Designing a minibinder against a bacterial GGDEF domain

A phenylalanine in a loop, just ahead of an exposed strand, is the landmark of this site on a bacterial GGDEF domain-containing protein. The binder is a 65-residue minibinder. Every structure and binding outcome here comes from prediction, and none has been measured.

Target sequence: MDAETGLGNYRQLNEILRREIARSLRYGNGNALAVFDVRVAGFRPTGERPDPPSPAQFVADVLLREAREADVVCRLDLTHFVVLLLEAGLDGSEQFIHRVRTAISHAPYSRNTNGSGIYARTWAGCVGWRPGLATPAVYLDAAMEALERTRAGYFTRESLFEEPVPSPNA

Starting binder: MKILIGVEEKKVEVDVEHKGEPYYFLLSKSEDMSASGVYKQVKGYLPDFTDLALNAIVKQVRENL

Predicted complex (target, then binder):
């Protein structure tokens, strides 16, 4: 369990995915895996308690409200949440993602001392299960790749930078 | 370090992954967007980054304006 939100963690997601993949292979049941990336401007991932506060409980509440009882909601790390959408087709998955992203963007999850709202920013990726996604790791990787494509389509520039090794003579 | 830049009408979104850690912040286009102005905003969000890393981010921001 994720201590901050009470959502399932990566281990619990893997156990559930293993069972659902086996069920899909045997019975042909449909499902989809949605991954959300959640960010807050100025939120620092390490060190002392960041300012602003974490959006994690707000996002968890939105996901649990919008998902059906049979769906599975997990938090993987600081910025990633995952939802296993049982018996979801393309349209149902897109509608779910739209409702979640709208709810997260529409209302502040917290407020500054001056009363101004603090908002979370989200991106999502989703894949429908297919037989080639035969393990939890492969299925999750496919969903994460879909998320990366969504983010790449949004951002105008991607750049890599490595700091040079300092010279001994400097 | 991986730098992603998103440009909107009134702000610039900056998403940085550095040493495995995610950072995300917004720059206001209503403020000084010269190199020194952008540096000041970025430094405010990333006070522990080296000048080389900060200037790399500033360069990417300004090249996408």

That landmark is the target's Phe155, and the binder's Leu4 and Asp15 rest against it. The binder's first strand pairs with the target strand running from Thr156 to Phe161, and its second helix lies alongside. On its third strand, Tyr24 nestles among the target's Arg39, Val40, Ala41, Arg121 and Trp123. Each trial edits the best design so far and is compared with it.

Trial 1 modifies the binder through I5T, and its predicted affinity falls. The binder's Ile5 makes backbone hydrogen bonds with the target's Thr156 and Arg157, while the variant has no reliable pose. Threonine could make the same backbone bonds, so the cost may lie in a smaller, more polar side chain supporting the strand less well.

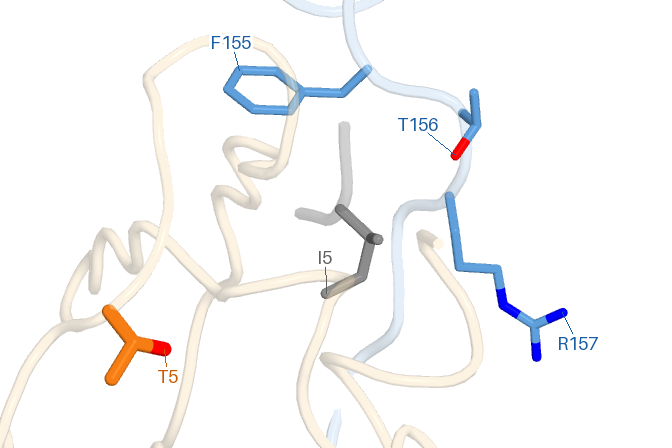
I5T, laid onto the earlier design's pose, near target Phe155, Thr156 and Arg157, with the old side chain gray, the new one orange and target residues blue. Each close-up shows one of several predicted models, with close polar atoms joined by dashes; only those that persist from model to model count as bonds in the text.

In trial 2, the L4Y/G6S/E13D/E63K variant should bind far less tightly, and the model cannot place it with confidence. The binder's Leu4 had packed on the target's Phe155 and Glu158, with Gly6 close by. Its Glu13 and Glu63 had formed salt bridges with the target's Arg121 and Arg157. Added bulk, a shortened acid and a reversed charge are all plausible culprits.

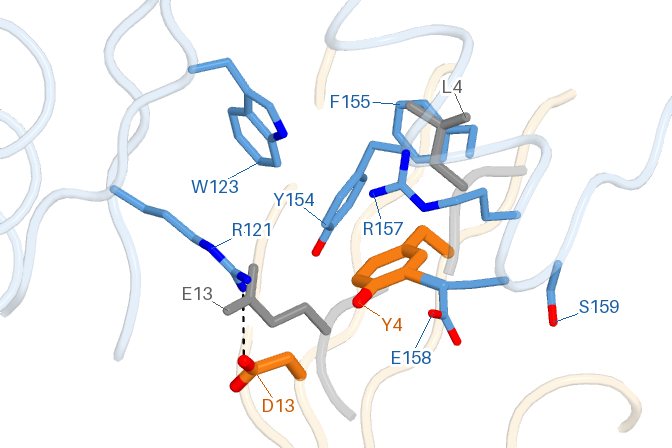
L4Y and E13D, with target Arg121, Tyr154, Phe155 and Glu158.

For trial 3, the model estimates that K2E diminishes binding. The binder's Lys2 lies across the target's Glu158 and Leu160 and forms a salt bridge with the former. No dependable pose emerges for the variant, probably because one acid now faces another.

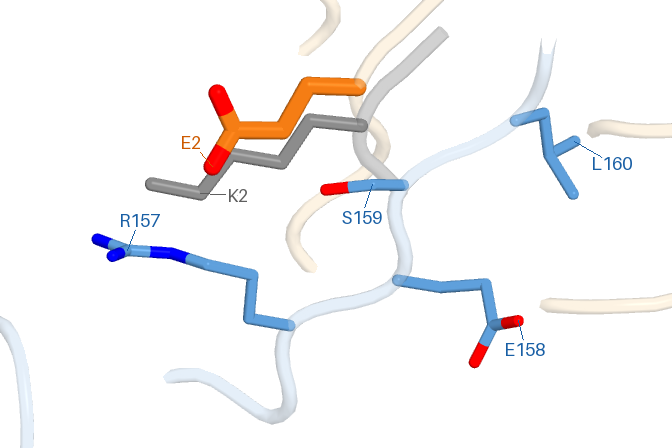
K2E beside target Glu158 and Leu160.

Trial 4 brings in K2L/L26R/A53L/Q60S, and predicted affinity drops, leaving the pose uncertain. Leucine cannot keep the salt bridge to the target's Glu158. The edits also put a charge where the binder's Leu26 touched the target's Ala41, enlarge Ala53, and shorten Gln60, which hydrogen bonded to the target's Arg157. Their effects cannot be separated.

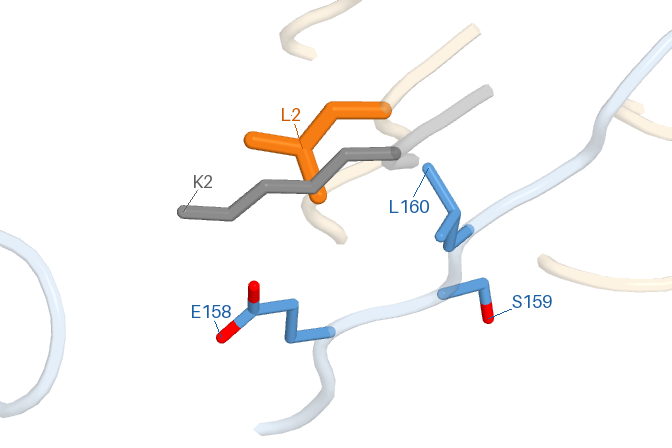
K2L beside target Glu158, Ser159 and Leu160.

The T50S/A53K variant of trial 5 is expected to bind less tightly. The binder's Thr50 both packs on and hydrogen bonds to the target's Glu163, while Ala53 only grazes that residue and Phe161. Losing a methyl group or crowding in a lysine might hurt, but there is no trustworthy pose to settle it.

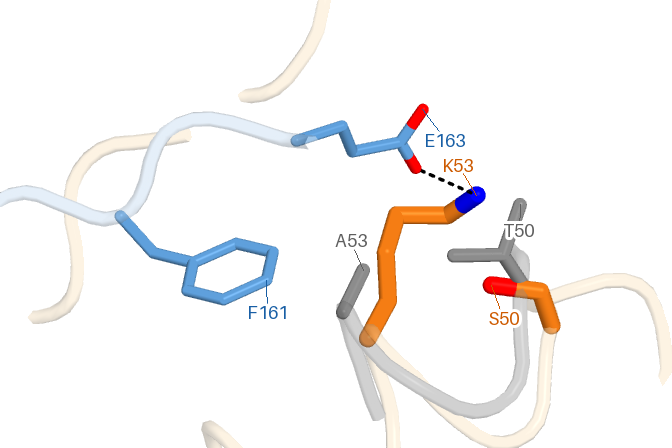
T50S and A53K, with target Phe161 and Glu163.

In trial 6, the model estimates that F25L/Q60M greatly boosts binding. The binder's Met60 gives up glutamine's hydrogen bond to the target's Arg157 and instead lies along Arg157, Glu158 and Ser159. A flexible nonpolar chain may suit the carbon-rich parts of these polar residues. Position 25 hardly meets the target before or after, though it could affect the binder's own packing, so neither edit gets sole credit. Elsewhere, the binder's Glu8 and Glu13 lose their hydrogen bonds to the target's Tyr154. Both edits carry forward.

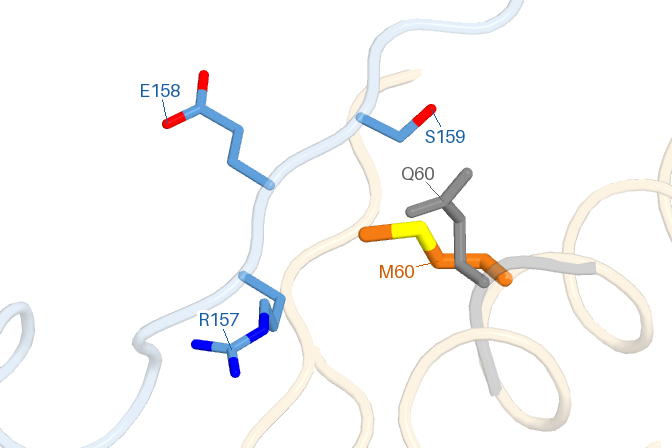
Q60M along target Arg157, Glu158 and Ser159.

With N64S in trial 7, predicted affinity rises. The binder's Asn64, at the end of the second helix, now packs on and hydrogen bonds to the target's Arg157, whereas serine only brushes it. The contacts do not explain the gain, and the edit is kept.

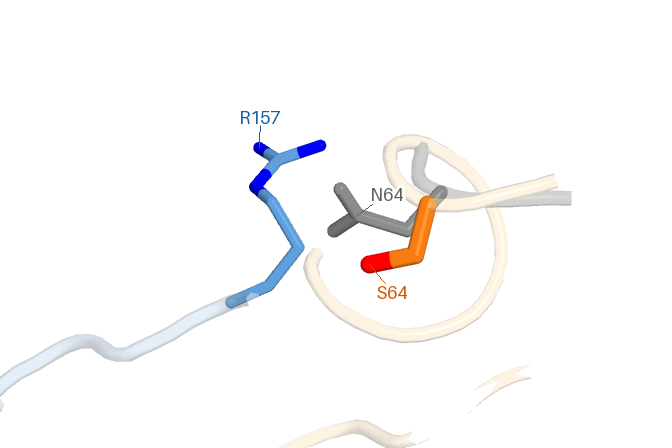
N64S next to target Arg157.

The K2R/S64D variant of trial 8 should bind about as well as the best design so far. The binder's Arg2 forms a salt bridge with the target's Glu158, which Lys2 has stopped making by this stage. Its Asp64 and Glu63 both pair with the target's Arg157. Exposed salt bridges compete with water, which may be why they add so little. Neither edit is kept here.

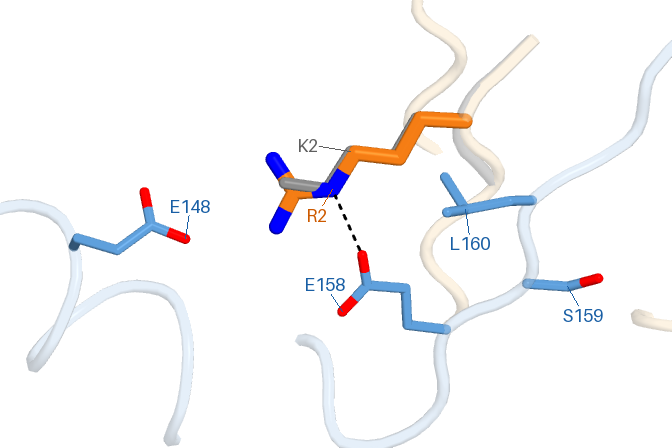
K2R, with target Glu148, Glu158 and Leu160.

For trial 9, the model estimates that K2R/E13S/G44E/A53S improves binding. The binder's Arg2 again pairs with the target's Glu158, and Ser53 adds a hydrogen bond to the target's Glu163. The binder's Ser13 trades a salt bridge with the target's Arg121 for hydrogen bonds to Arg121 and Tyr154. Its Glu8 regains Tyr154 as well, perhaps because a competing acid has gone. Position 44 makes no lasting contact either way. All four edits carry forward, with the credit shared.

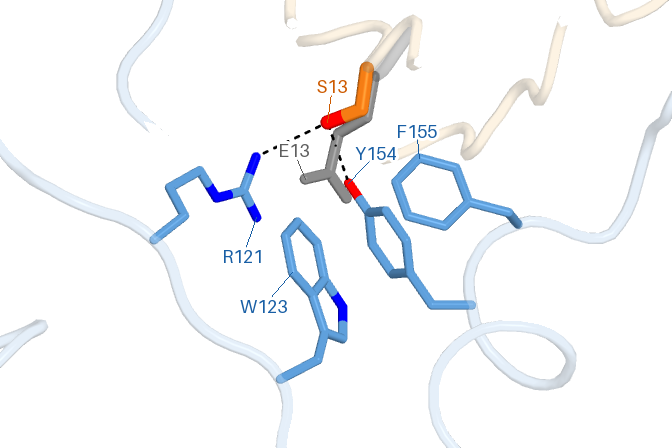
E13S among target Arg121, Trp123, Tyr154 and Phe155.

Trial 10 makes the edit E8A, and predicted affinity falls sharply. From its loop, the binder's Glu8 now forms a salt bridge with the target's Arg121 and both hydrogen bonds to and packs on Tyr154. Alanine has neither the reach nor the charge, which likely explains why no convincing pose remains.

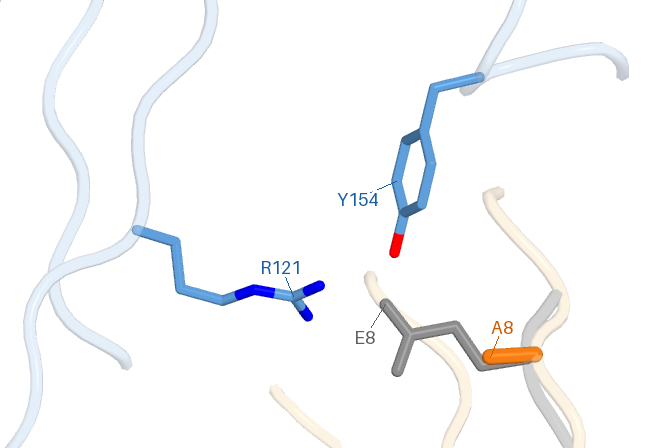
E8A, laid onto the earlier design's pose, with target Arg121 and Tyr154.

In trial 11, the L52Q variant should bind about as tightly as the best design so far. The binder's Leu52, on the second helix, only skims the target's Phe161, Glu163 and Pro164, and glutamine stays similarly peripheral. Little seems to depend on a nonpolar side chain here. Leucine stays.

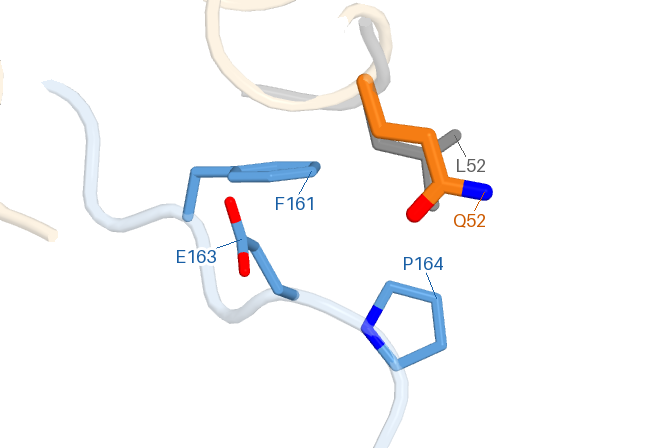
L52Q near target Phe161, Glu163 and Pro164.

The model estimates that L52R, in trial 12, weakens binding. Arginine does pack on the target's Pro164, but the binder's Tyr24 loses its backbone bond to the target's Gly42, and Ser13 loses its bond to the target's Arg121. The longer, charged side chain may shift how the whole binder sits.

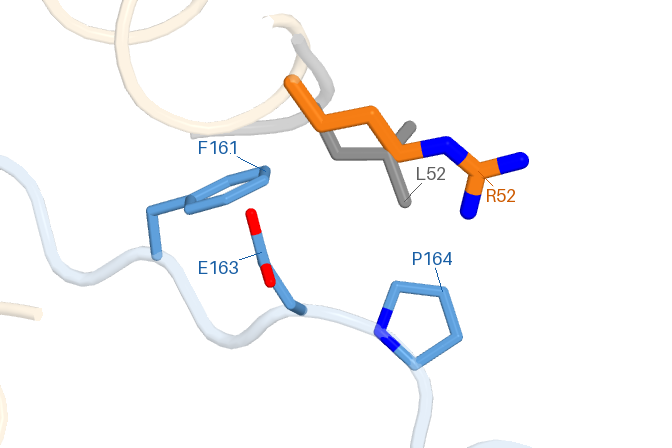
L52R near target Phe161, Glu163 and Pro164.

Trial 13 introduces L4Q/S64R, and predicted affinity drops steeply, with no settled pose. A polar amide replaces the binder's Leu4 against the target's Phe155, and a positive charge arrives beside the target's Arg157. Either could be costly.

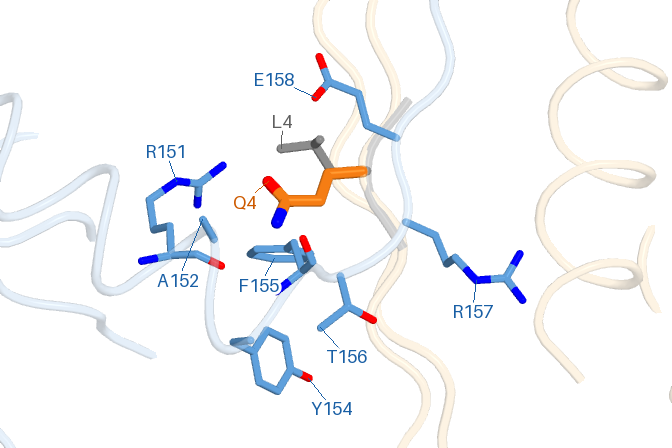
L4Q, laid onto the earlier design's pose, with target Phe155, Glu158 and their neighbors.

The G6E variant of trial 14 should bind much less tightly. The binder's Gly6, in the first strand, passes close to the target's Tyr154 and Phe155 with only slight contact. The variant cannot be placed reliably, which suggests that glutamate does not fit there or that the backbone needs glycine's freedom.

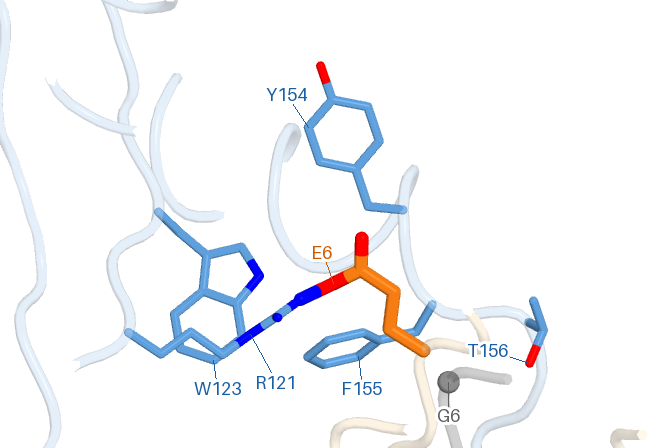
G6E, with target Arg121, Tyr154, Phe155 and Thr156.

For trial 15, the model estimates that L4I/E8V/D15Y/S64D greatly diminishes binding, and the pose is uncertain. The edits remove the binder's Glu8 and also Asp15, which pairs with the target's Arg39 and Arg151, while reshaping position 4 and adding an acid at 64. Given E8A, losing Glu8 could be enough, so this says little about the others.

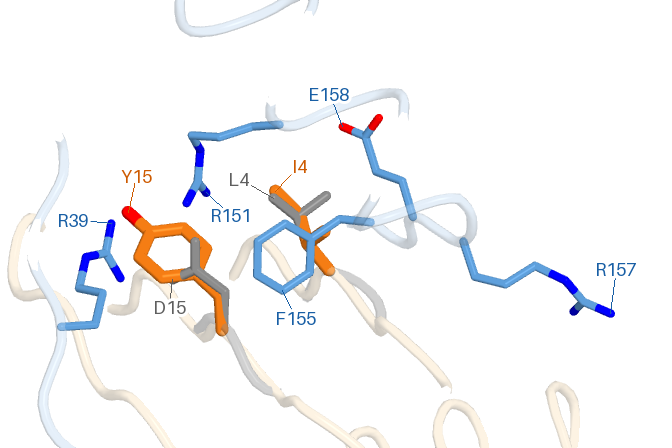
L4I and D15Y, laid onto the earlier design's pose, with target Arg39, Arg151, Phe155 and Glu158.

With R2Q in trial 16, predicted affinity falls a long way. The binder's Arg2 pairs with the target's Glu158 and rests on Leu160, while the glutamine variant lacks a credible pose. Together with K2E, this suggests that the position needs a positive charge and that polarity alone is not enough.

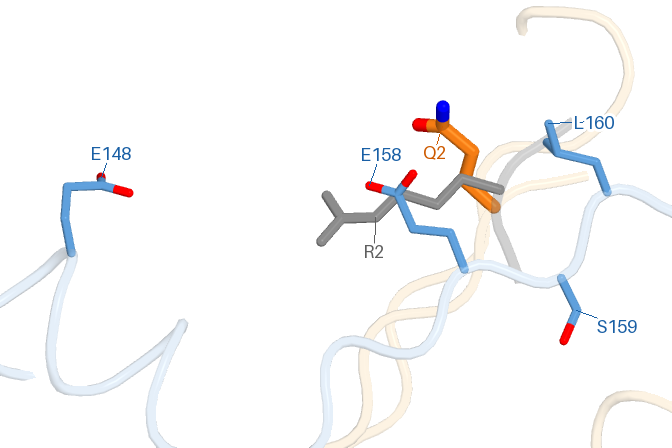
R2Q, with target Glu148, Glu158 and Leu160.

The L52F variant of trial 17 is expected to bind less tightly. The ring packs on the target's Phe161, Glu163 and Pro164, which leucine only skimmed, so the contacts alone do not account for the loss. As with arginine, a larger side chain may be awkward here.

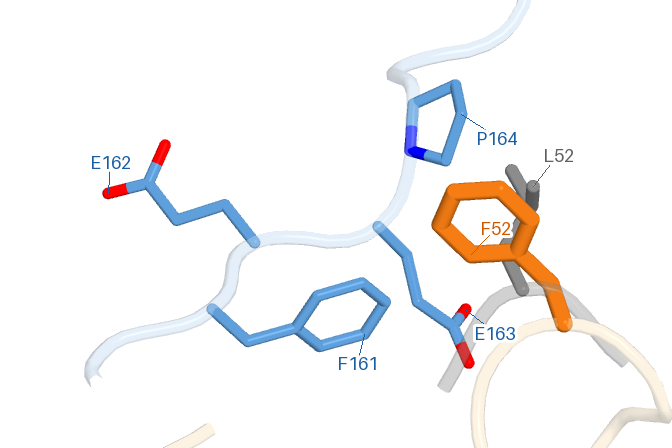
L52F against target Phe161, Glu163 and Pro164.

In trial 18, the model estimates that Y23L boosts binding. The binder's Tyr23, on the third strand, packs on and hydrogen bonds to the target's Arg44. Leucine keeps only the packing, but the binder's Glu21 now gains contact and a salt bridge with Arg44. Removing the ring may let that charged pair meet. The edit is kept.

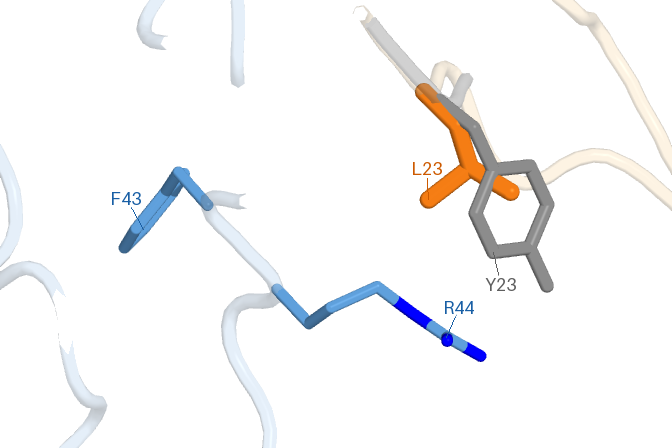
Y23L beside target Phe43 and Arg44.

Trial 19 changes the binder through E8W, and predicted affinity falls sharply, with no reliable pose. Tryptophan could in principle stack on the target's Tyr154 or Arg121, but it cannot replace the salt bridge. Since small and large replacements both fare badly, the acid itself probably matters.

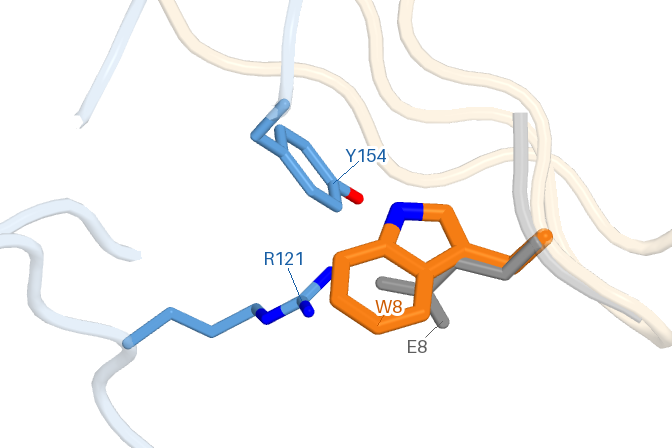
E8W, laid onto the earlier design's pose, with target Arg121 and Tyr154.

The best design overall comes from trial 18 and carries K2R/E13S/Y23L/F25L/G44E/A53S/Q60M/N64S. Its interface is modelled with confidence, and it is predicted to bind far better than the start.

Final binder: MRILIGVEEKKVSVDVEHKGEPLYLLLSKSEDMSASGVYKQVKEYLPDFTDLSLNAIVKMVRESL

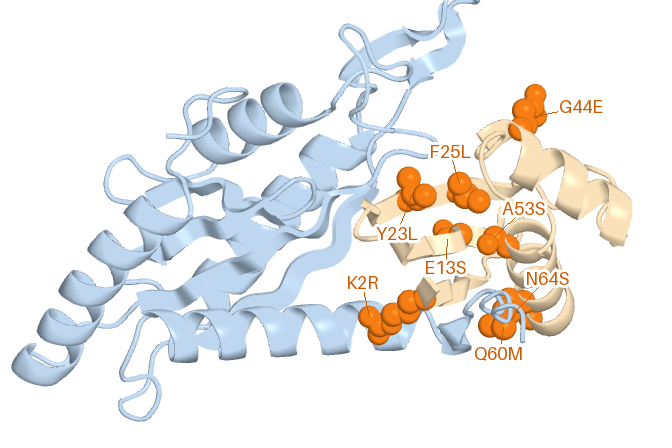
The final complex, with the target pale blue, the binder pale orange and the side chains that differ from the start as orange spheres.

For this target, the predictions favor a binder strand paired with the target's Thr156 to Phe161. That strand needs a positive side chain at position 2 facing the target's Glu158, and does best with isoleucine at 5 and glycine at 6. Glutamate at binder position 8 should reach the target's Arg121 and Tyr154. The binder's Leu4 and Asp15 against the target's Phe155, and its Tyr24 beside Trp123, persist in the final model, though none is tested alone.

Around that core, the predictions favor leucine at binder position 23, with Glu21 free to meet the target's Arg44, and a small serine at 64. Methionine at 60 and serines at 13 and 53 belong to favorable combinations. Avoid removing the charges at 2 and 8, putting threonine at 5 or glutamate at 6, or enlarging position 52, where extra contact comes with weaker predicted binding.